# Substitutions at a nanobody interface with Vibrio vulnificus VV1_2093

The starting design was a nanobody (VHH) modelled against a helix and neighbouring loops of the UPF0304 protein VV1_2093 from Vibrio vulnificus.

Target sequence: MEMSNAQRLILSNQYKLMSQLDPENAEKYQRFQTIVERGYELQMRELNKDYGCITEALCKEIIDVMEMYHAMQESFRMLDADESTQVDQRRLQFLGFDIASEAQLVHYVRFLTESEGLYPQFDKGDHHFNSQMPMLEKYRRMLATWRKCPRQYHLCATELRQIFNA

Starting nanobody: EVQLLESGGGLVQPGGSLRLSCAASGFNFEGSRMSWVRQAPGKGPEWVSGITGYTDNTYYADSVQGRFTISRDNSKNTLYLQMNSLRAEDTAVYYCARVRYITPDPERLEENIESRGQGTLVTVSS

Numbering is sequential along each chain and follows no antibody scheme. All structures and changes in binding came from computational prediction, and none was measured experimentally.

In the binder's CDR2, Thr52 rested against target Glu67, Thr55 against Lys60 and Ile63, and Tyr59 against Gln152 and Tyr153. Binder Tyr54 lay on target Ile63 and Leu118 and hydrogen-bonded to Glu116, while binder Asn57 bonded to target Asp64. Framework Asp62 formed a salt bridge with target Arg151. CDR3 ran along target His70, Glu74, Arg77 and Met78 and also reached Tyr153.

Each candidate was made from the best design so far, called the parent, and compared with it.

## The CDR2 and CDR3 contact surfaces

Candidate 1 combined T55V and Y59M in CDR2 with D105E in CDR3, and predicted affinity fell. The substitutions removed a hydroxyl beside target Lys60 and Ile63, took an aromatic ring from Gln152 and Tyr153, and lengthened the acid paired with Arg77. The binder could not be placed reliably, and no single substitution could be blamed.

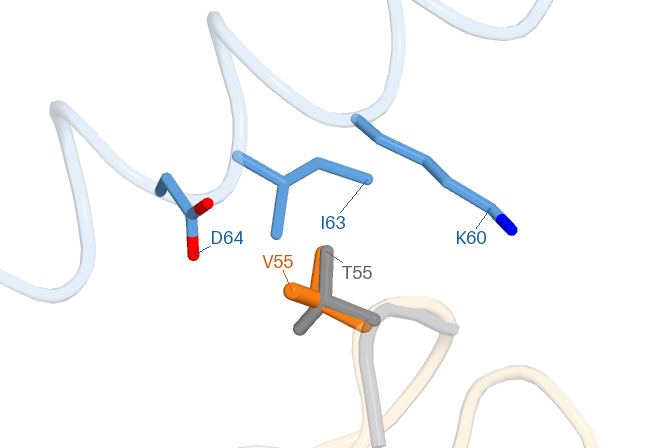
T55V with target Lys60, Ile63 and Asp64; close-ups show the old side chain in gray, the new one in orange and target residues in blue. The close-ups each come from a single predicted structure, whose polar contacts are dashed; only those that persist from model to model count as bonds in the text.

Candidate 2, T103I in CDR3, was predicted to destabilize the complex. The threonine had hydrogen-bonded to target Glu74, whereas isoleucine lay against Tyr153. New polar contacts appeared in CDR1 and CDR2, but binder Asp62 lost its salt bridge. In this parent, the nonpolar contact apparently did not repay the lost interactions.

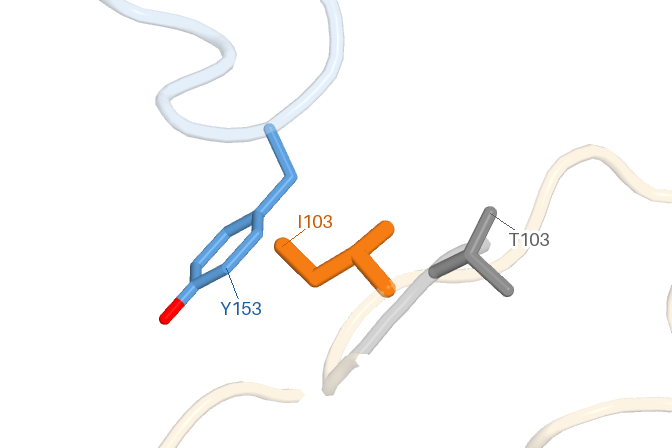
T103I beside target Tyr153, with the old binder superimposed on the new pose.

Y101F in CDR3 left the predicted affinity of candidate 3 about the same. The ring stayed on target His70 and also reached Gln121, suggesting that the tyrosine hydroxyl contributed little. The parent was retained.

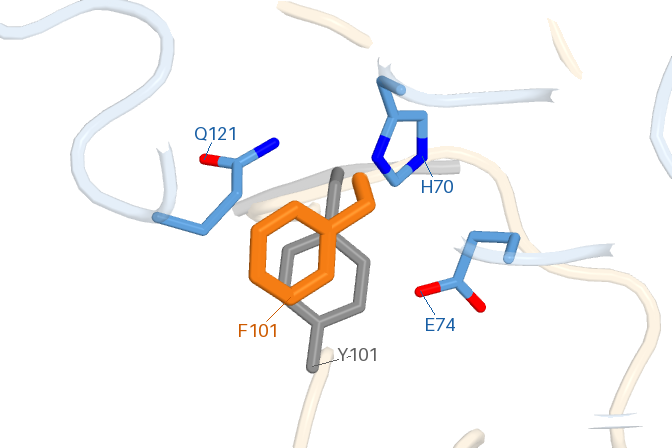
Y101F with target His70, Glu74 and Gln121.

Candidate 4 carried Y59Q in CDR2, with no appreciable effect on predicted stability. Glutamine kept the contact with target Tyr153 but not Gln152, and binder Thr55 gained a hydrogen bond to target Asp64. An aromatic ring therefore seemed dispensable here.

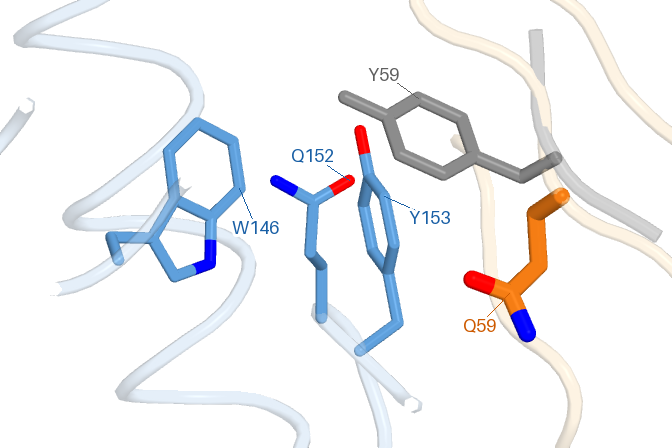
Y59Q with target Trp146, Gln152 and Tyr153.

Candidate 5 changed each CDR through R33V, Y54K and T103K, and predicted affinity fell sharply. No dependable pose emerged. Binder Arg33 had only grazed target Leu118 and Tyr119, but the lysines replaced a ring on Ile63 and Leu118 and a hydroxyl bonded to Glu74. Placing charge on that nonpolar patch may have been costly, although the effects were not separated.

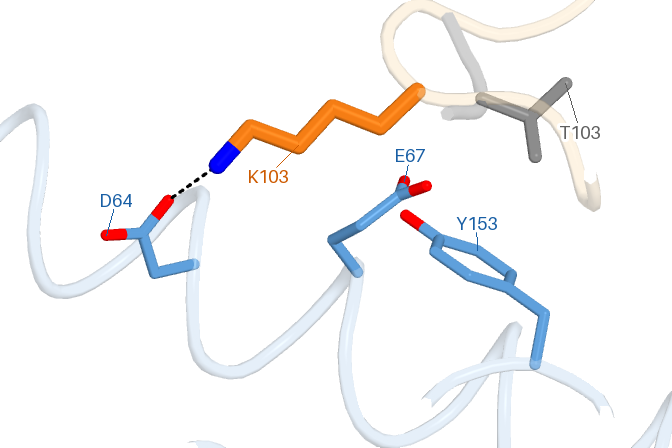
T103K with target Asp64, Glu67 and Tyr153, the old binder overlaid on the new pose.

## The CDR3 flank, CDR1 and the region around target Glu67

R108G in CDR3, candidate 6, was predicted to be roughly neutral. Arginine had formed a salt bridge with target Glu74 while lying against the like-charged Arg77, and glycine made no lasting contact. Losing an attraction and a repulsion together may have balanced out, and new CDR1 contacts may also have compensated.

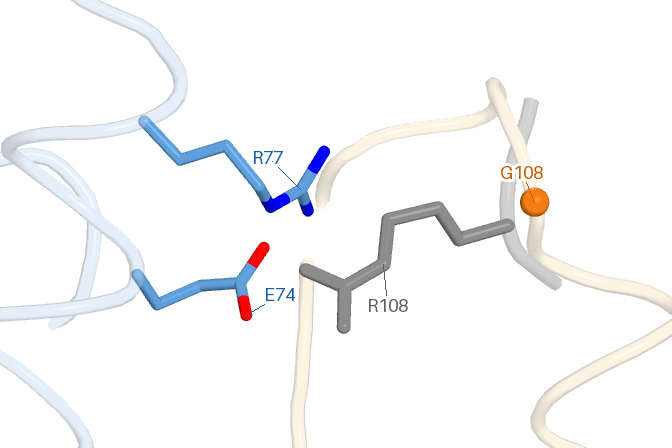
R108G with target Glu74 and Arg77.

Candidate 7 introduced T52H in CDR2, and predicted affinity hardly moved. Histidine stayed against target Glu67 and added hydrogen bonds to it and to Tyr119, while binder Asp62 lost its salt bridge. The added bonds brought no evident net benefit.

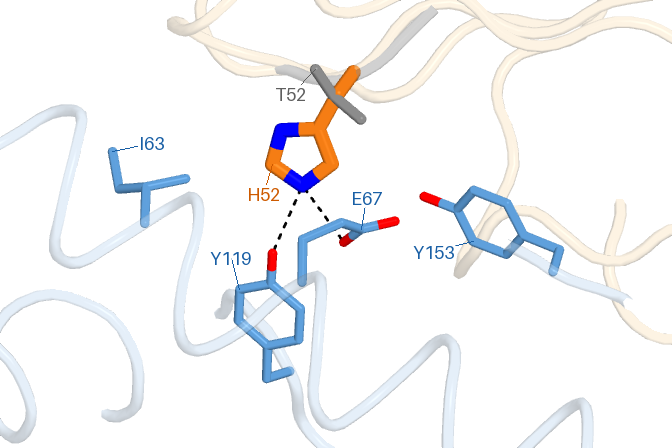
T52H with target Ile63, Glu67, Tyr119 and Tyr153.

Candidate 8 joined N28R and G31F in CDR1 to R108D in CDR3, leaving predicted stability essentially unchanged. Both CDR1 positions had been marginal contacts. Now Arg28 formed a salt bridge with target Glu116, and Phe31 covered Glu116 and Leu118. Binder Asp108 gave up the bridge to target Glu74 and only brushed Met78 and His154. The pose shifted, and losses at binder Thr52, Asp62 and Tyr101 may have offset the gains.

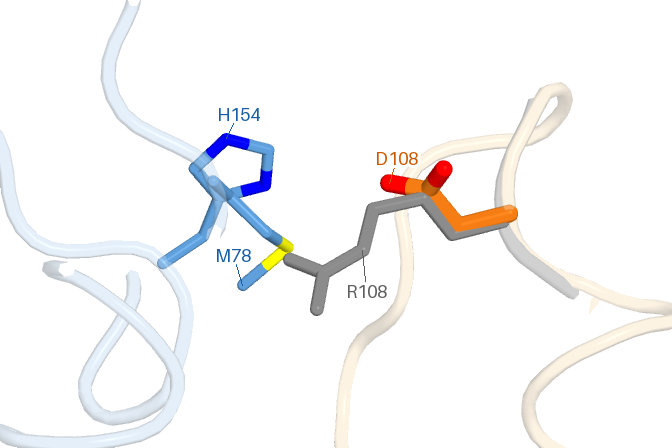
R108D with target Met78 and His154, the old binder overlaid on the new pose.

With R108I alone, in candidate 9, predicted affinity fell slightly. Isoleucine scarcely reached target Glu74 and Arg77, and binder Asp105 now sat close to the like-charged Glu74. Since glycine had been tolerated, loss of the arginine's salt bridge was unlikely to be the whole explanation.

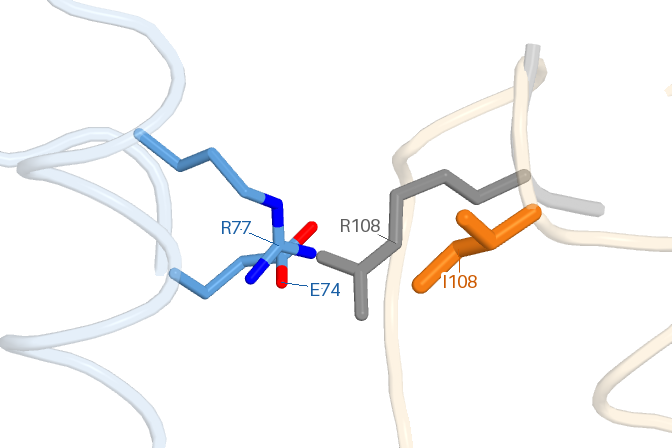
R108I with target Glu74 and Arg77.

Candidate 10 placed T52Y, T55D and N57K in CDR2 and was predicted to destabilize the complex severely. Its binding mode was uncertain. Tyrosine may have crowded target Glu67, and aspartate put a negative charge beside Ile63 and near Asp64. Lysine could in principle have paired with target Asp64, but its own effect was not isolated.

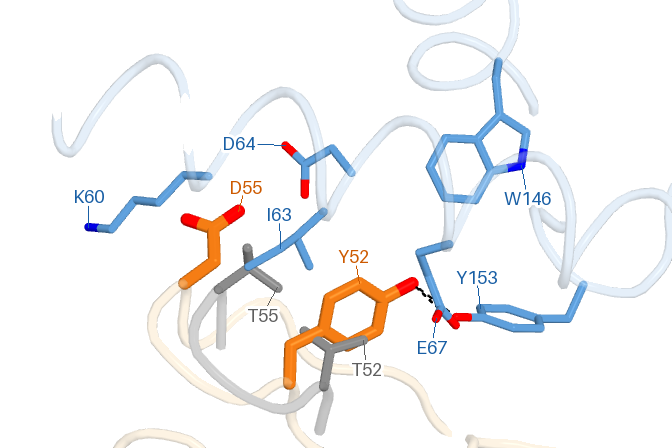
T52Y and T55D with target Lys60, Ile63, Asp64, Glu67, Trp146 and Tyr153.

Candidate 11, R33K in CDR1, roughly matched the parent in predicted affinity. Lysine settled against target Tyr119, which arginine had only skimmed, but binder Asn57, Tyr59 and Asp62 lost contacts. Either positive side chain appeared acceptable in this setting, and the starting design remained the parent.

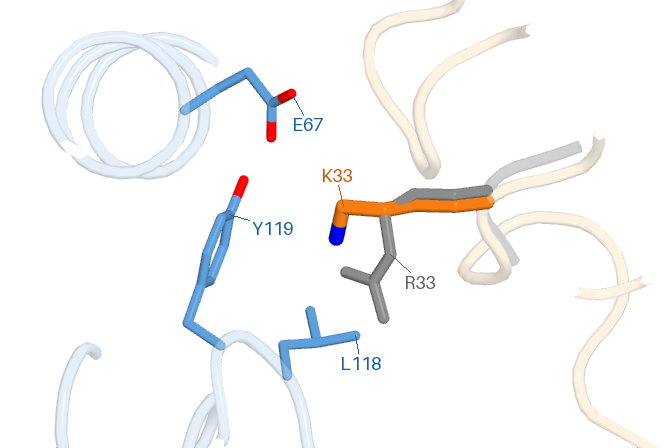
R33K with target Glu67, Leu118 and Tyr119.

## The acidic helix face and the surface around target Tyr153

Candidate 12 combined S32Y in CDR1, N57R in CDR2 and Y101I in CDR3, and predicted affinity rose. Binder position 32 had no steady contact before or after. Arg57 replaced the hydrogen bond to target Asp64 with a salt bridge, despite the nearby positive charge of target Arg147. Binder Ile101 lay against target Glu74 and Tyr153, where tyrosine had contacted His70.

The pose shifted, and binder Arg33 gained a salt bridge to target Glu67 and a hydrogen bond to His70. The binder's Asp62 salt bridge was lost, as were the hydrogen bonds from Thr103 and the Ile102 backbone. Better charge pairing along the helix was a plausible cause, though no substitution could be credited alone. All three were carried forward.

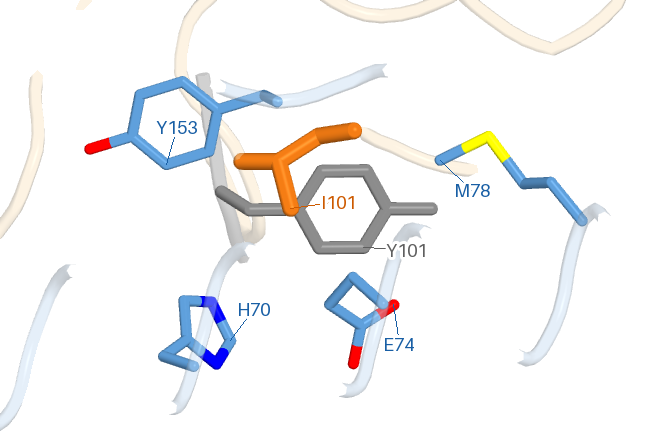
Y101I with target His70, Glu74, Met78 and Tyr153, the old binder overlaid on the new pose.

I102F in CDR3, candidate 13, was predicted to stabilize the complex. Both side chains lay against target Tyr153, and the only other change was a lost hydrogen bond from binder Asp105 to target His154. The contacts thus did not explain the gain, although a ring may fit the tyrosine better than a branched chain does. This candidate became the parent.

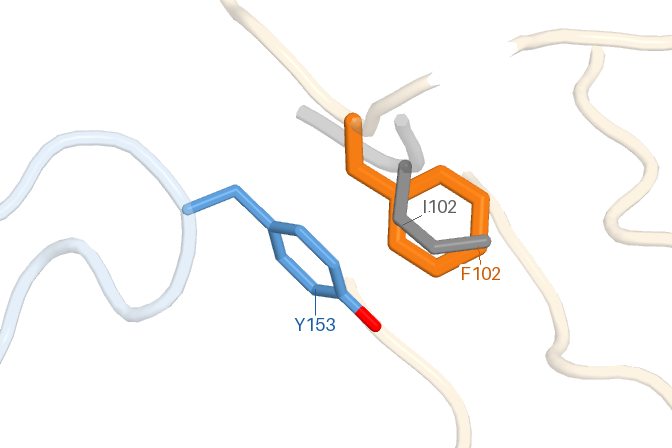
I102F beside target Tyr153.

Candidate 14 carried R33Y, Y59D and R108M, one in each CDR, and predicted affinity fell steeply. Binder Tyr33 hydrogen-bonded to target Glu67 and Tyr119 but lacked the arginine's salt bridge and His70 contacts. Binder Asp59 exchanged target Gln152 for a salt bridge with Arg151 and a bond to His154, while binder Met108 lost hold of Met78 and His154. The pose shifted, drawing binder Tyr54 off target Glu116 and Leu118. The new polar contacts apparently could not replace those surrendered.

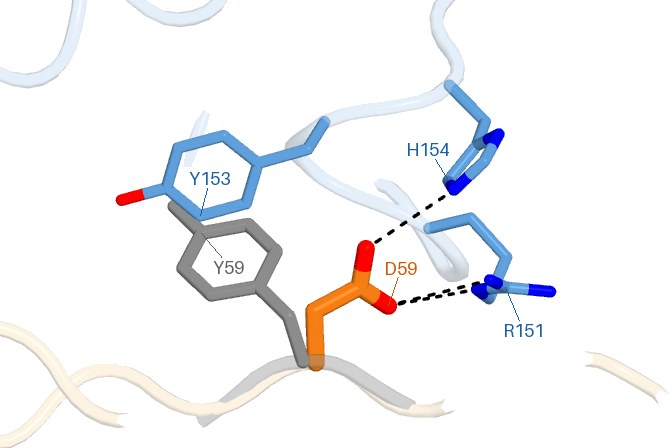
Y59D with target Arg151, Tyr153 and His154, the old binder overlaid on the new pose.

R33N alone, in candidate 15, was predicted to destabilize the complex greatly. No reliable placement was found. Short, neutral asparagine probably could not engage target Glu67 and His70 as arginine had. This CDR1 position, peripheral at the start, appeared to have become an anchor.

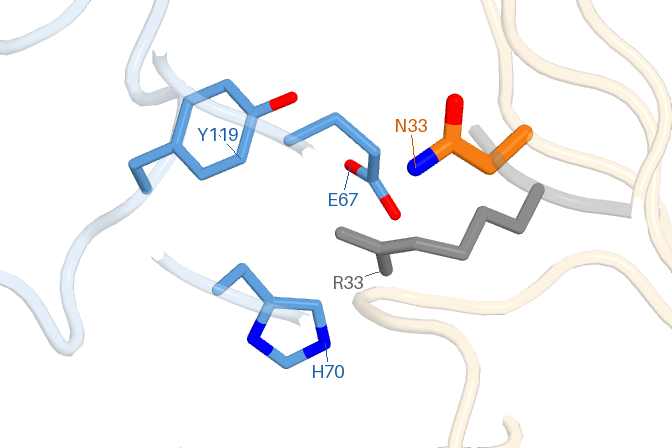
R33N with target Glu67, His70 and Tyr119.

Candidate 16 introduced R57G in CDR2, with a large fall in predicted affinity. The salt bridge to target Asp64 vanished and the binder moved, separating its Arg33 from target His70 and its Tyr54 from Ile63. Arg57 seemed to help hold the whole pose, though the flexibility of glycine may also have mattered.

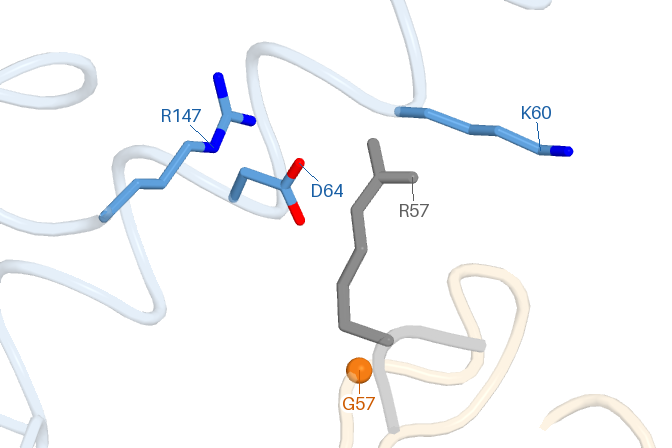
R57G with target Lys60, Asp64 and Arg147.

In candidate 17, T103I was applied to the current parent, and predicted affinity rose. Threonine no longer had a steady partner, whereas isoleucine reached target Met78. Binder Asp105 also gained a salt bridge to target Arg151 and recovered its bond to His154. In candidate 2 the same substitution had cost a hydrogen bond to target Glu74. Here that bond was already absent, which probably explained the opposite outcome. The substitution was kept.

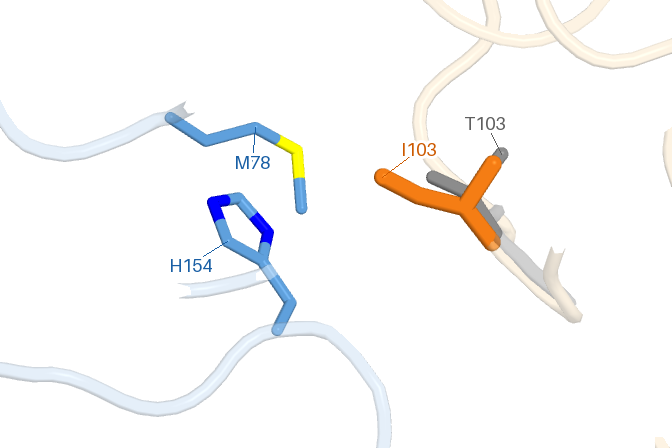
T103I with target Met78 and His154.

Candidate 18 combined Y54V in CDR2 with I101L and F102T in CDR3 and was predicted to destabilize the complex strongly. Its pose could not be assigned with confidence. The substitutions removed the ring on target Ile63 and Leu118, reshaped the side chain among His70, Glu74 and Tyr153, and put a small polar residue beside Tyr153. Lost packing was a likely cause, but could not be apportioned.

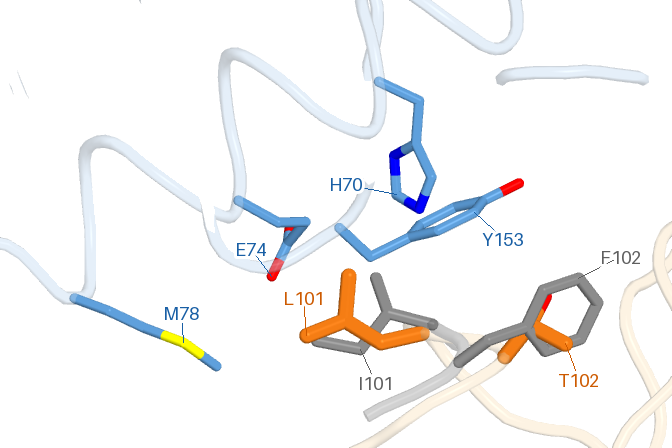
I101L and F102T with target His70, Glu74, Met78 and Tyr153.

## The interface as a whole

Candidate 17 was the best design overall, carrying S32Y, N57R, Y101I, I102F and T103I. Its interface was modelled with confidence, and its predicted affinity was far above that of the starting design.

Final nanobody: EVQLLESGGGLVQPGGSLRLSCAASGFNFEGYRMSWVRQAPGKGPEWVSGITGYTDRTYYADSVQGRFTISRDNSKNTLYLQMNSLRAEDTAVYYCARVRIFIPDPERLEENIESRGQGTLVTVSS

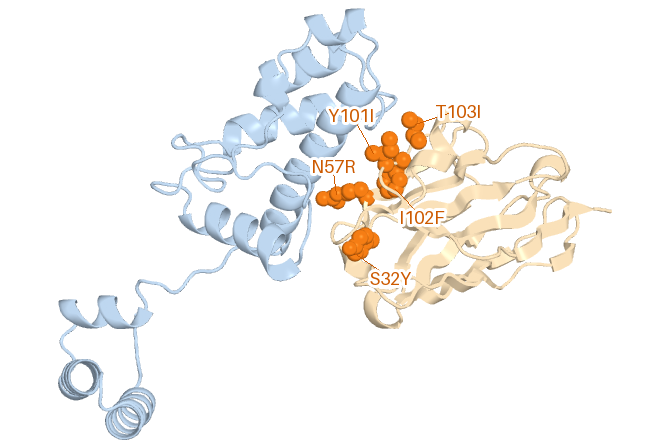
The final complex, with the target in pale blue, the binder in pale orange and side chains that differ from the start as orange spheres.

The predictions favored arginines facing the target's acidic helix, with binder Arg33 on Glu67 and His70 and binder Arg57 on Asp64. Single substitutions supported both. Binder Arg100 also paired with target Glu74 but was never varied.

They also favored a nonpolar CDR3 stretch, with Phe102 against target Tyr153 and Ile103 against Met78, the latter helping only after the pose had shifted. Binder Ile101 completed this stretch, and binder Tyr54 covered target Ile63 and Leu118, although the evidence for these two came from combined substitutions. At the edge, binder Asp105 met target Arg151 and His154.

Binder positions 52, 59 and 108 tolerated some substitutions in the starting design without predicted gain. In the final binding mode, the predictions argued against short or neutral replacements for Arg33 and Arg57 and, less directly, against shrinking the rings at positions 54 and 102. Added hydrogen bonds or salt bridges were not in themselves enough to raise predicted affinity when other contacts were displaced.